A histidine on a loop, flanked by valine and phenylalanine, marks one end of the binding site on this Paenibacillus anti-sigma factor antagonist. From there the site runs across helices bearing small and hydrophobic residues to a group of charged side chains.

Target sequence: MENSLQGKIQLLKWNKDVTLKNVDEFRVTILKLIEGDSAGLILELTDVSYLNSAGLGVIADAVLTAGRMGKELVIAGVQSTVGEIFEIVHFSTLMKIFADLNDAYDYLNGVRNE

The starting design was an 82-residue minibinder: SMEEKIKKLEEIADDFEPGDSPEELFEELAEVLEEMDEDDKSEAIPLLFPLLDRALQDNYDKETQEKIFDLFLDFVLEKFKQ

Co-folded model of the target and the binder:
């Protein structure tokens, strides 16, 4: 059965810092989000204050993987400390990043409805 | 072209094998990046993270991967932070 890529939006809220202990869980959980039925995807990081370097790799790979599947993964709720790292590594050239969740929803609804 | 340079970065990461030096990998990636203007570097730098993840994932245990990732982040900050 071929999945429908309708205008639905799927949210994943991750609420742990990303460390050696859980980076594999982080990767698998994001892949499940991407493999679901929605083409508009949000990773919410409001409660995340730390990502290790491998976690940065997981996020960037997820954005690229979603794009190859005709989907868009955006990032929402980035706290100032994580935001500083995202700036240093230039993540905004690869993905859309929103300070709050409603802006991410508005973006994905506007892109998908036009 | 940017596309040719991105393919070169991918080839460098794909050629990395157990026993190869992570520092040599970083320098090979840096040589390609240094051929880019600042706008192209800004687009390429975030792509290095999944390339490194792919290069390390099957070659090293998790603790070693984390150390190499930390060295890589330090390398990026030293070479390309404005």
């Amino acid at each position: 059965m071929e999945n429908s890529l309708q205008g639905k939006i799927q949210l994943l809220k991750w609420n742990k810092d990303v460390t050696l202990k859980n980076v594999d869980e982080f990767r698998v959980t994001i892949l499940k989000l991407i493999e679901g039925d929605s083409a508009g995807l949000i990773l919410e990081l409001t409660d995340v204050s730390y990502l290790n370097s491998a976690g940065l790799g997981v996020i960037a790979d997820a954005v690229l993987t979603a794009g190859r599947m005709g989907k868009e993964l955006v990032i929402a709720g980035v706290q100032s400390t994580v935001g500083e790292i995202f700036e240093i590594v230039h993540f905004s050239t690869l993905m859309k990043i929103f300070a709050d969740l409603n802006d991410a929803y508005d973006y994905l609804n506007g892109v998908r409805n036009e | 072209s940017m596309e040719e340079k991105i393919k070169k970065l991918e080839e460098i990461a794909d050629d990395f094998e157990p026993g190869d030096s992570p520092e040599e990998l970083f320098e090979e990636l840096a040589e390609v990046l240094e051929e880019m203007d600042e706008d192209d570097k800004s687009e390429a730098i975030p792509l290095l993270f999944p390339l490194l993840d792919r290069a390390l994932q099957d070659n090293y245990d998790k603790e070693t991967q984390e150390k190499i990732f930390d060295l890589f982040l330090d390398f990026v900050l030293e070479k390309f932070k404005q």

Its helix 3 reached from target His90 to Arg27, while helix 4 ran from target Leu20 past Ser53 to Ile88. All structures and binding effects described here were computed, not measured. Each variant was built on the best design so far, called the parent.

## Variant 1

Asp53→Trp/Lys62→Glu/Phe69→Ile was predicted to bind far worse than the starting design. In that parent, binder Asp53 and Lys62 formed salt bridges with target Arg27 and Asp24, respectively, and binder Phe69 lay against target Ser53 and Ala54. The variant could not be placed reliably. Removing complementary charges and shrinking an aromatic residue could both have contributed.

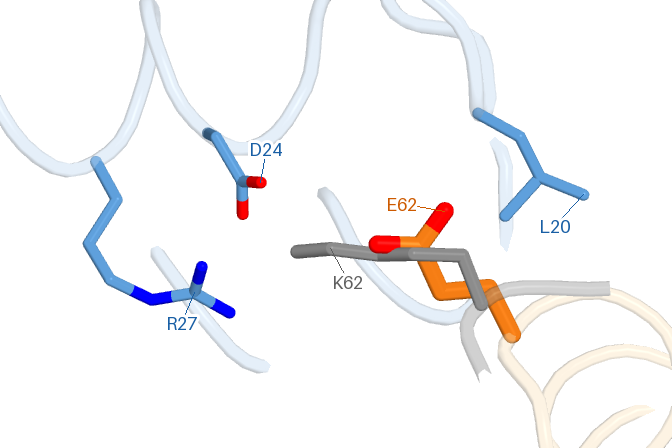
Lys62→Glu, with the old side chain in gray, the new one in orange, and target Leu20, Asp24 and Arg27 in blue. These views use one predicted model apiece and draw its polar contacts as dashes; the discussion ignores those that don't recur across predictions.

## Variant 2

With Ser42→Tyr/Pro46→Asn, predicted binding was much worse, and no dependable complex emerged. Binder Ser42 had touched target His90 and made a backbone hydrogen bond to Thr93, while binder Pro46 rested on target His90, Phe91 and Leu94. A polar amide may suit that greasy patch poorly, or tyrosine may have been too bulky.

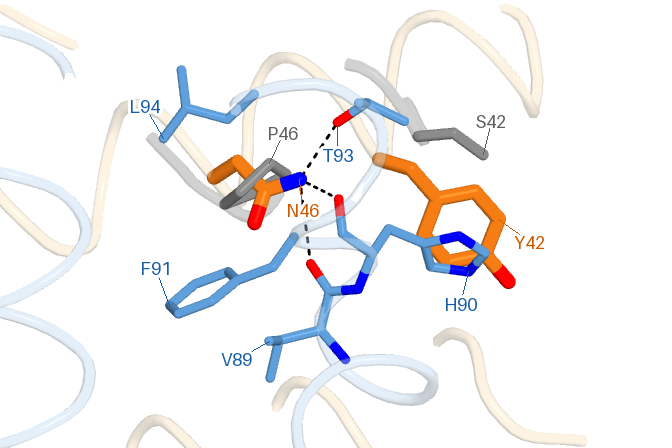
Pro46→Asn and Ser42→Tyr beside target His90, Phe91, Thr93 and Leu94.

## Variant 3

Pro50→Gly was predicted to bind far better and became the parent. The proline, within helix 3, had pressed against target Ala60, Asp61 and Leu64, which glycine only grazed. Binder Phe49 and Asp53 now reached target Gly57, and the aspartate also met target Val58. Removing the ring probably let the helix settle closer to the target, outweighing a lost contact between binder Ile45 and target His90.

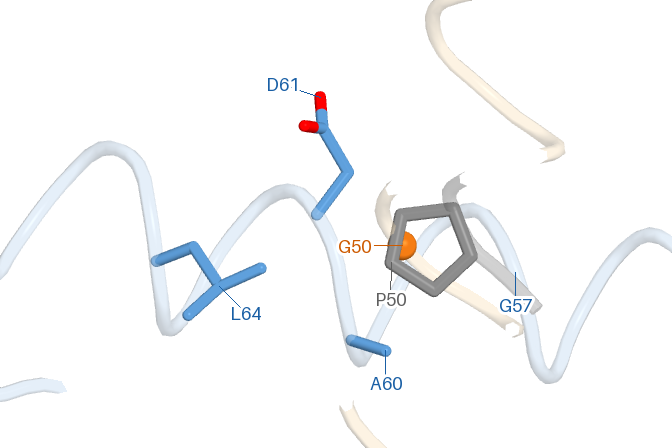
Pro50→Gly opposite target Gly57, Ala60, Asp61 and Leu64.

## Variant 4

Glu43→Leu/Asp53→Tyr gave worse predicted binding than the new parent. Either side chain at binder position 43 merely brushed target Thr93. Tyrosine retained the packing against target Gly57, Val58 and Asp61 but replaced the salt bridge to Arg27 with simple contact, the likelier source of the loss.

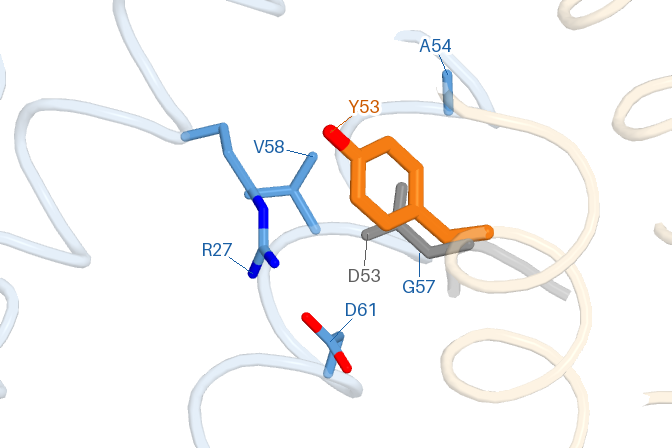
Asp53→Tyr among target Arg27, Gly57, Val58 and Asp61.

## Variant 5

Phe49→Tyr/Asp53→Ser/Lys62→Leu was predicted to bind about as well as the parent and was not kept. Tyrosine preserved the ring's contacts with target Leu56, Gly57, Val89 and Phe91. The salt bridges to target Arg27 and Asp24 disappeared, but leucine lay against target Val23 and Asp24, and binder Glu66 gained contacts with target Leu20 and Ser53. These gains may have compensated.

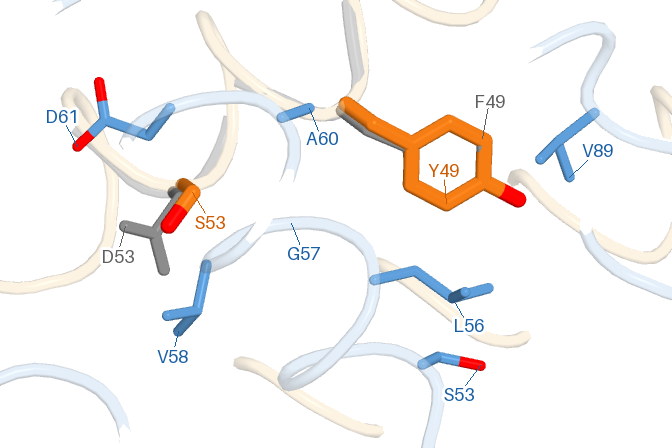
Phe49→Tyr and Asp53→Ser over target Leu56, Gly57, Asp61 and Val89.

## Variant 6

For Pro46→Leu/Lys62→Tyr/Glu63→Leu, the prediction was far worse binding, with no trustworthy placement. Leucine may have crowded target Phe91 and Leu94. On helix 4, the mutations also replaced residues that had touched target Leu20, including the lysine paired with target Asp24, so the cause remained uncertain.

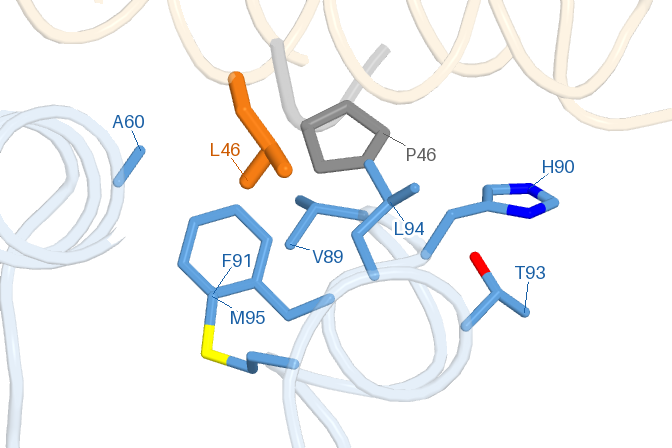
Pro46→Leu near target His90, Phe91 and Leu94.

## Variant 7

Pro46→Lys/Val76→Ile/Leu77→Thr was also predicted to bind far worse. Lysine kept the proline's contact with target Leu94 but lost His90 and Phe91. Threonine scarcely reached target Ile88, where leucine had packed, and the new isoleucine only skimmed target Val89. Putting charged or polar groups against hydrophobic patches plausibly explains the result.

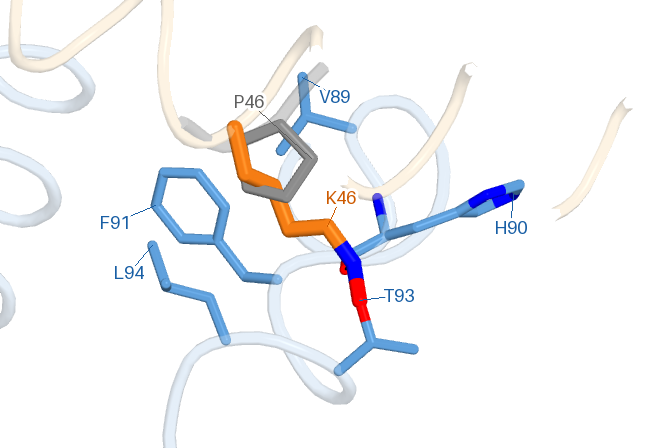
Pro46→Lys alongside target His90, Phe91 and Leu94.

## Variant 8

Lys81→Asn left predicted binding essentially unchanged, and the parent stayed. Neither side chain at this loop position, near the binder's C terminus, made a consistent contact with the target.

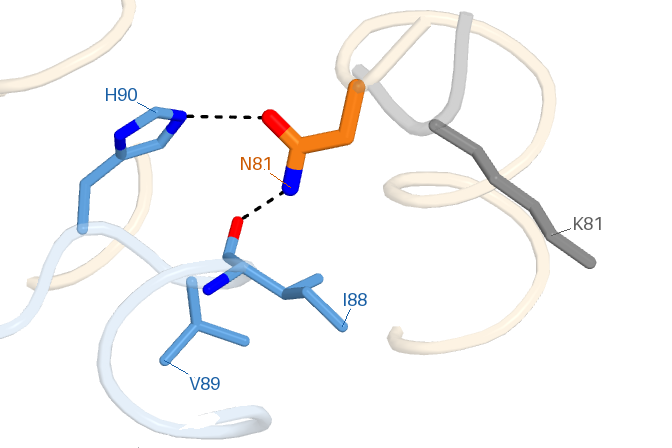
Lys81→Asn with target Ile88, Val89 and His90.

## Variant 9

Leu47→Met made little difference to predicted binding and was set aside. Leucine on helix 3 had spanned target Leu64 and Leu94, whereas methionine touched only Leu64. Another sizeable hydrophobic side chain was apparently adequate here.

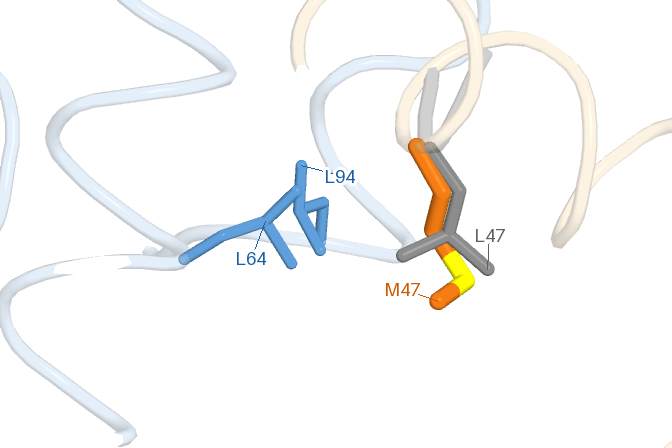
Leu47→Met next to target Leu64 and Leu94.

## Variant 10

The Leu47→Pro/Val76→Ile variant was predicted to bind worse. Proline held on to target Leu94 but gave up Leu64, and binder position 76 lost its faint contact with target Ile88. Proline may also have distorted helix 3, since binder Phe49 and Asp53 lost some packing, although it was not tested alone.

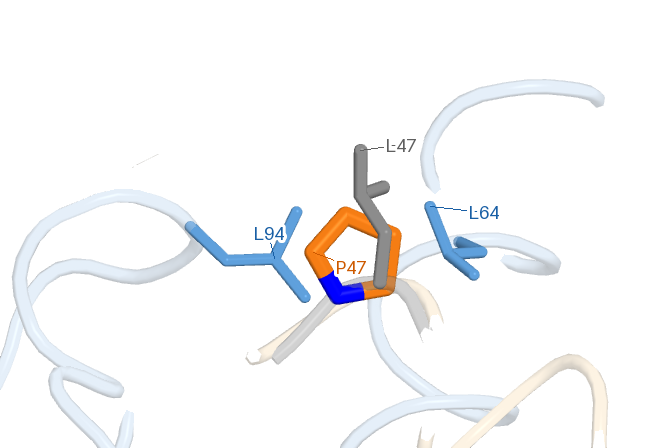
Leu47→Pro facing target Leu64 and Leu94.

## Variant 11

Asp53→Asn/Gln57→Met roughly matched the parent in predicted binding and was not adopted. Asparagine exchanged the salt bridge for hydrogen bonds to target Arg27 and Asp61, while methionine leaned on that arginine. Removing a negative charge beside target Asp61 may have offset the lost ion pair.

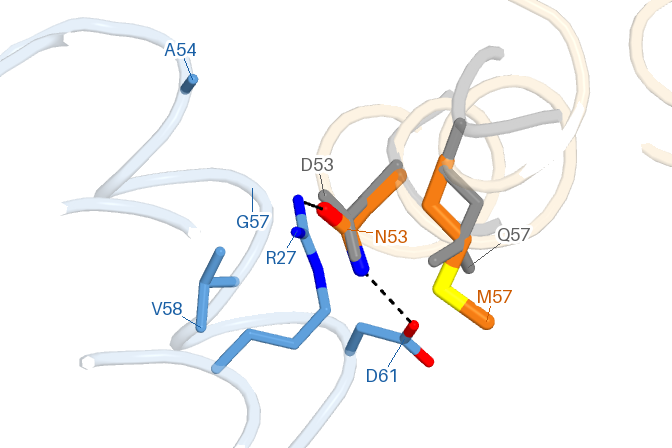
Asp53→Asn and Gln57→Met around target Arg27, Val58 and Asp61.

## Variant 12

Predicted binding was worse with Phe49→Ser/Glu63→Val. Serine reached only target Leu56, abandoning Gly57, Val89 and Phe91, and valine lost the glutamate's contact with target Leu20. The binder also shifted on the target, suggesting that the aromatic ring had helped hold helix 3 in register.

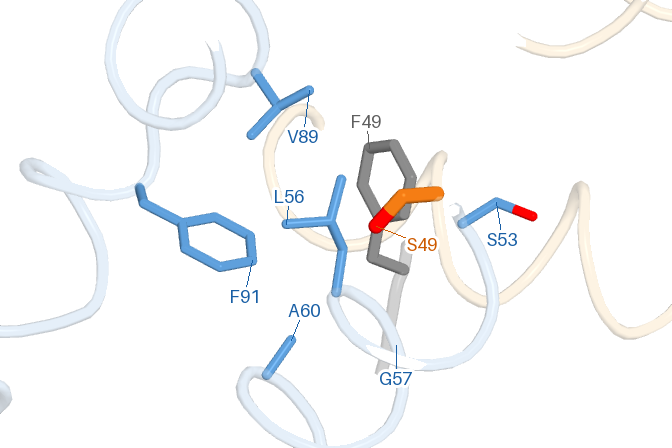
Phe49→Ser above target Leu56, Gly57, Val89 and Phe91.

## Variant 13

Pro46→Ala/Lys81→Asn was predicted to bind better, and both mutations were carried forward. Alanine lost target His90 but still touched Phe91 and Leu94, while binder Ile45 picked up the histidine and binder Glu43 settled against target Thr93. The asparagine only grazed target Ile88 and had been neutral alone, so alanine probably supplied the gain. It is small, nonpolar and better suited to a helix than proline.

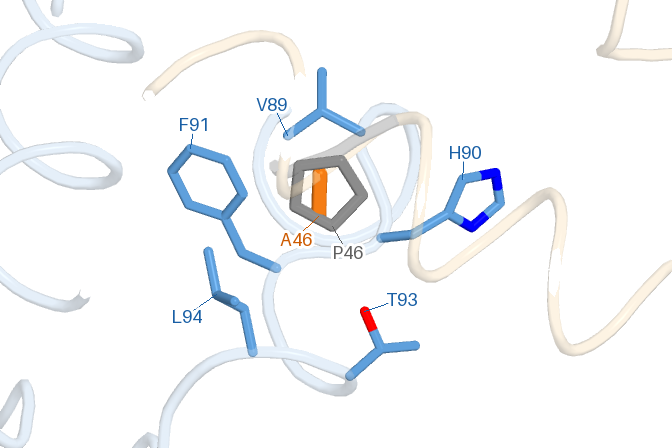
Pro46→Ala by target His90, Phe91, Thr93 and Leu94.

## Variant 14

Ser42→Asn was predicted to bind much like its parent and was not retained. Asparagine kept the serine's contact with target His90 and added a hydrogen bond to it. At the interface edge, such a bond may do little more than replace one to water.

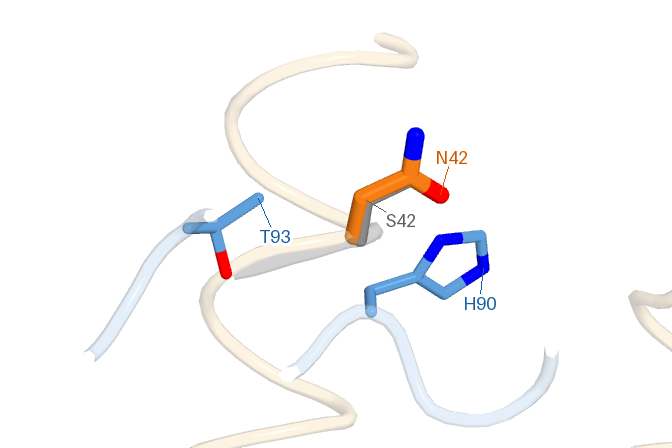
Ser42→Asn near target His90 and Thr93.

## Variant 15

Ser42→Asn/Glu43→Leu/Gln57→Arg yielded better predicted binding and became the parent. Asparagine again hydrogen-bonded to target His90, and leucine extended the glutamate's contact with target Thr93 to Leu94. Arginine stayed against target Arg27, despite their like charges, and formed a salt bridge with target Asp61. Since the asparagine was neutral alone, the added hydrophobic contact, the ion pair or both probably mattered.

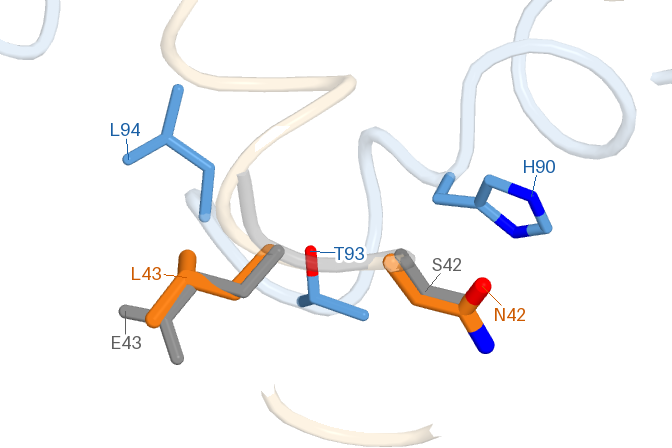
Ser42→Asn and Glu43→Leu against target His90, Thr93 and Leu94.

## Variant 16

With Leu73→Phe, predicted binding stayed about level, so the parent remained. Leucine on helix 4 had touched target Ile85, and phenylalanine reached Leu56, Ile88 and Val89 as well. The contacts do not explain why broader packing brought no benefit.

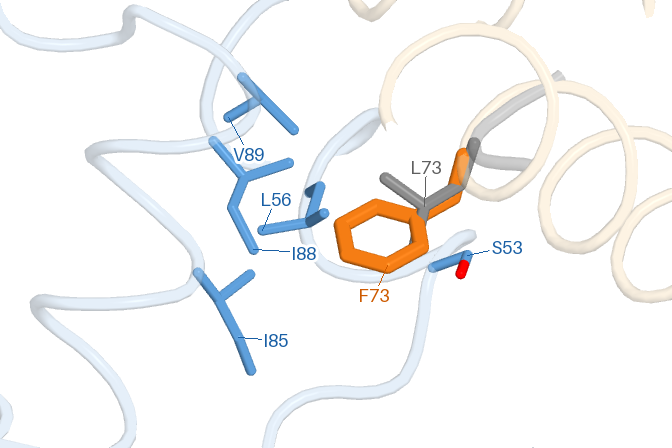
Leu73→Phe amid target Leu56, Ile85, Ile88 and Val89.

## Variant 17

Lys62→Gln/Phe69→Trp/Leu77→Phe was predicted to bind worse. Glutamine kept the hydrogen bond to the backbone of target Leu20 but lost the salt bridge to Asp24, and the new phenylalanine did not hold target Ile88. Tryptophan covered target Ser53, Ala54 and Gly57 as before, yet binder Glu66 and Asp70 lost hydrogen bonds to target Asn52 and Ser53. The larger side chains may have nudged helix 4 away.

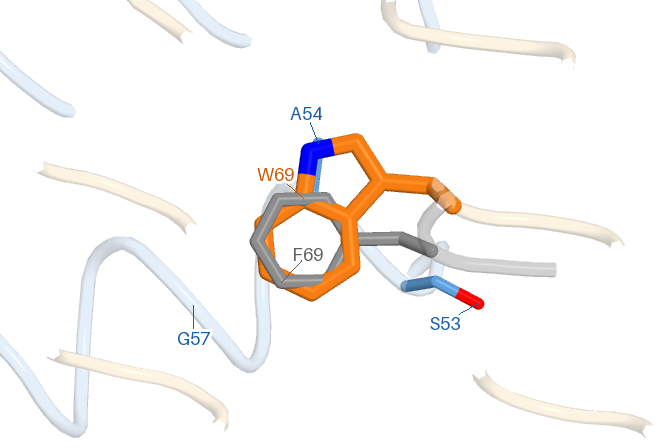
Phe69→Trp over target Ser53, Ala54 and Gly57.

## What the target wants

The best design was variant 15, predicted to bind far better than the start. It carried Ser42→Asn/Glu43→Leu/Pro46→Ala/Pro50→Gly/Gln57→Arg/Lys81→Asn.

Its sequence: SMEEKIKKLEEIADDFEPGDSPEELFEELAEVLEEMDEDDKNLAIALLFGLLDRALRDNYDKETQEKIFDLFLDFVLEKFNQ

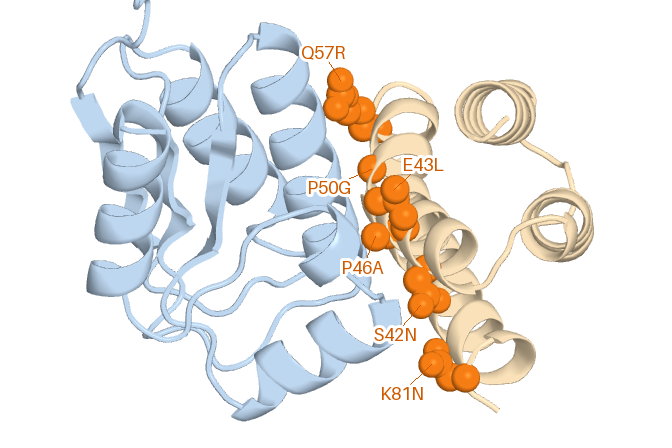
The final complex, with the target in pale blue, the binder in pale orange, and side chains that differ from the start as orange spheres.

The predictions favored a helix 3 with small residues where it faces the target closely: glycine at binder position 50, opposite target Ala60, and probably alanine at 46, against target Phe91 and Leu94. Around these, they favored an aromatic ring at binder position 49, over target Leu56 and Val89, and leucine or methionine at 47, against target Leu64. Binder Leu43 and Arg57 were favored in combination with Asn42.

The polar contacts were more flexible. Binder Asp53 and Lys62 complemented target Arg27 and Asp24, although variants that gained other contacts tolerated their replacement. On helix 4, nothing tried improved on binder Phe69, Leu73 and Leu77, which covered target Ser53, Ile85 and Ile88.

The predictions argued against large or polar side chains at binder position 46, proline at 47 or 50, loss of the ring at 49, bulky aromatics at 53, and replacements at 77 that let go of target Ile88. Apart from proline at 50, these warnings came from combined mutations and remain tentative.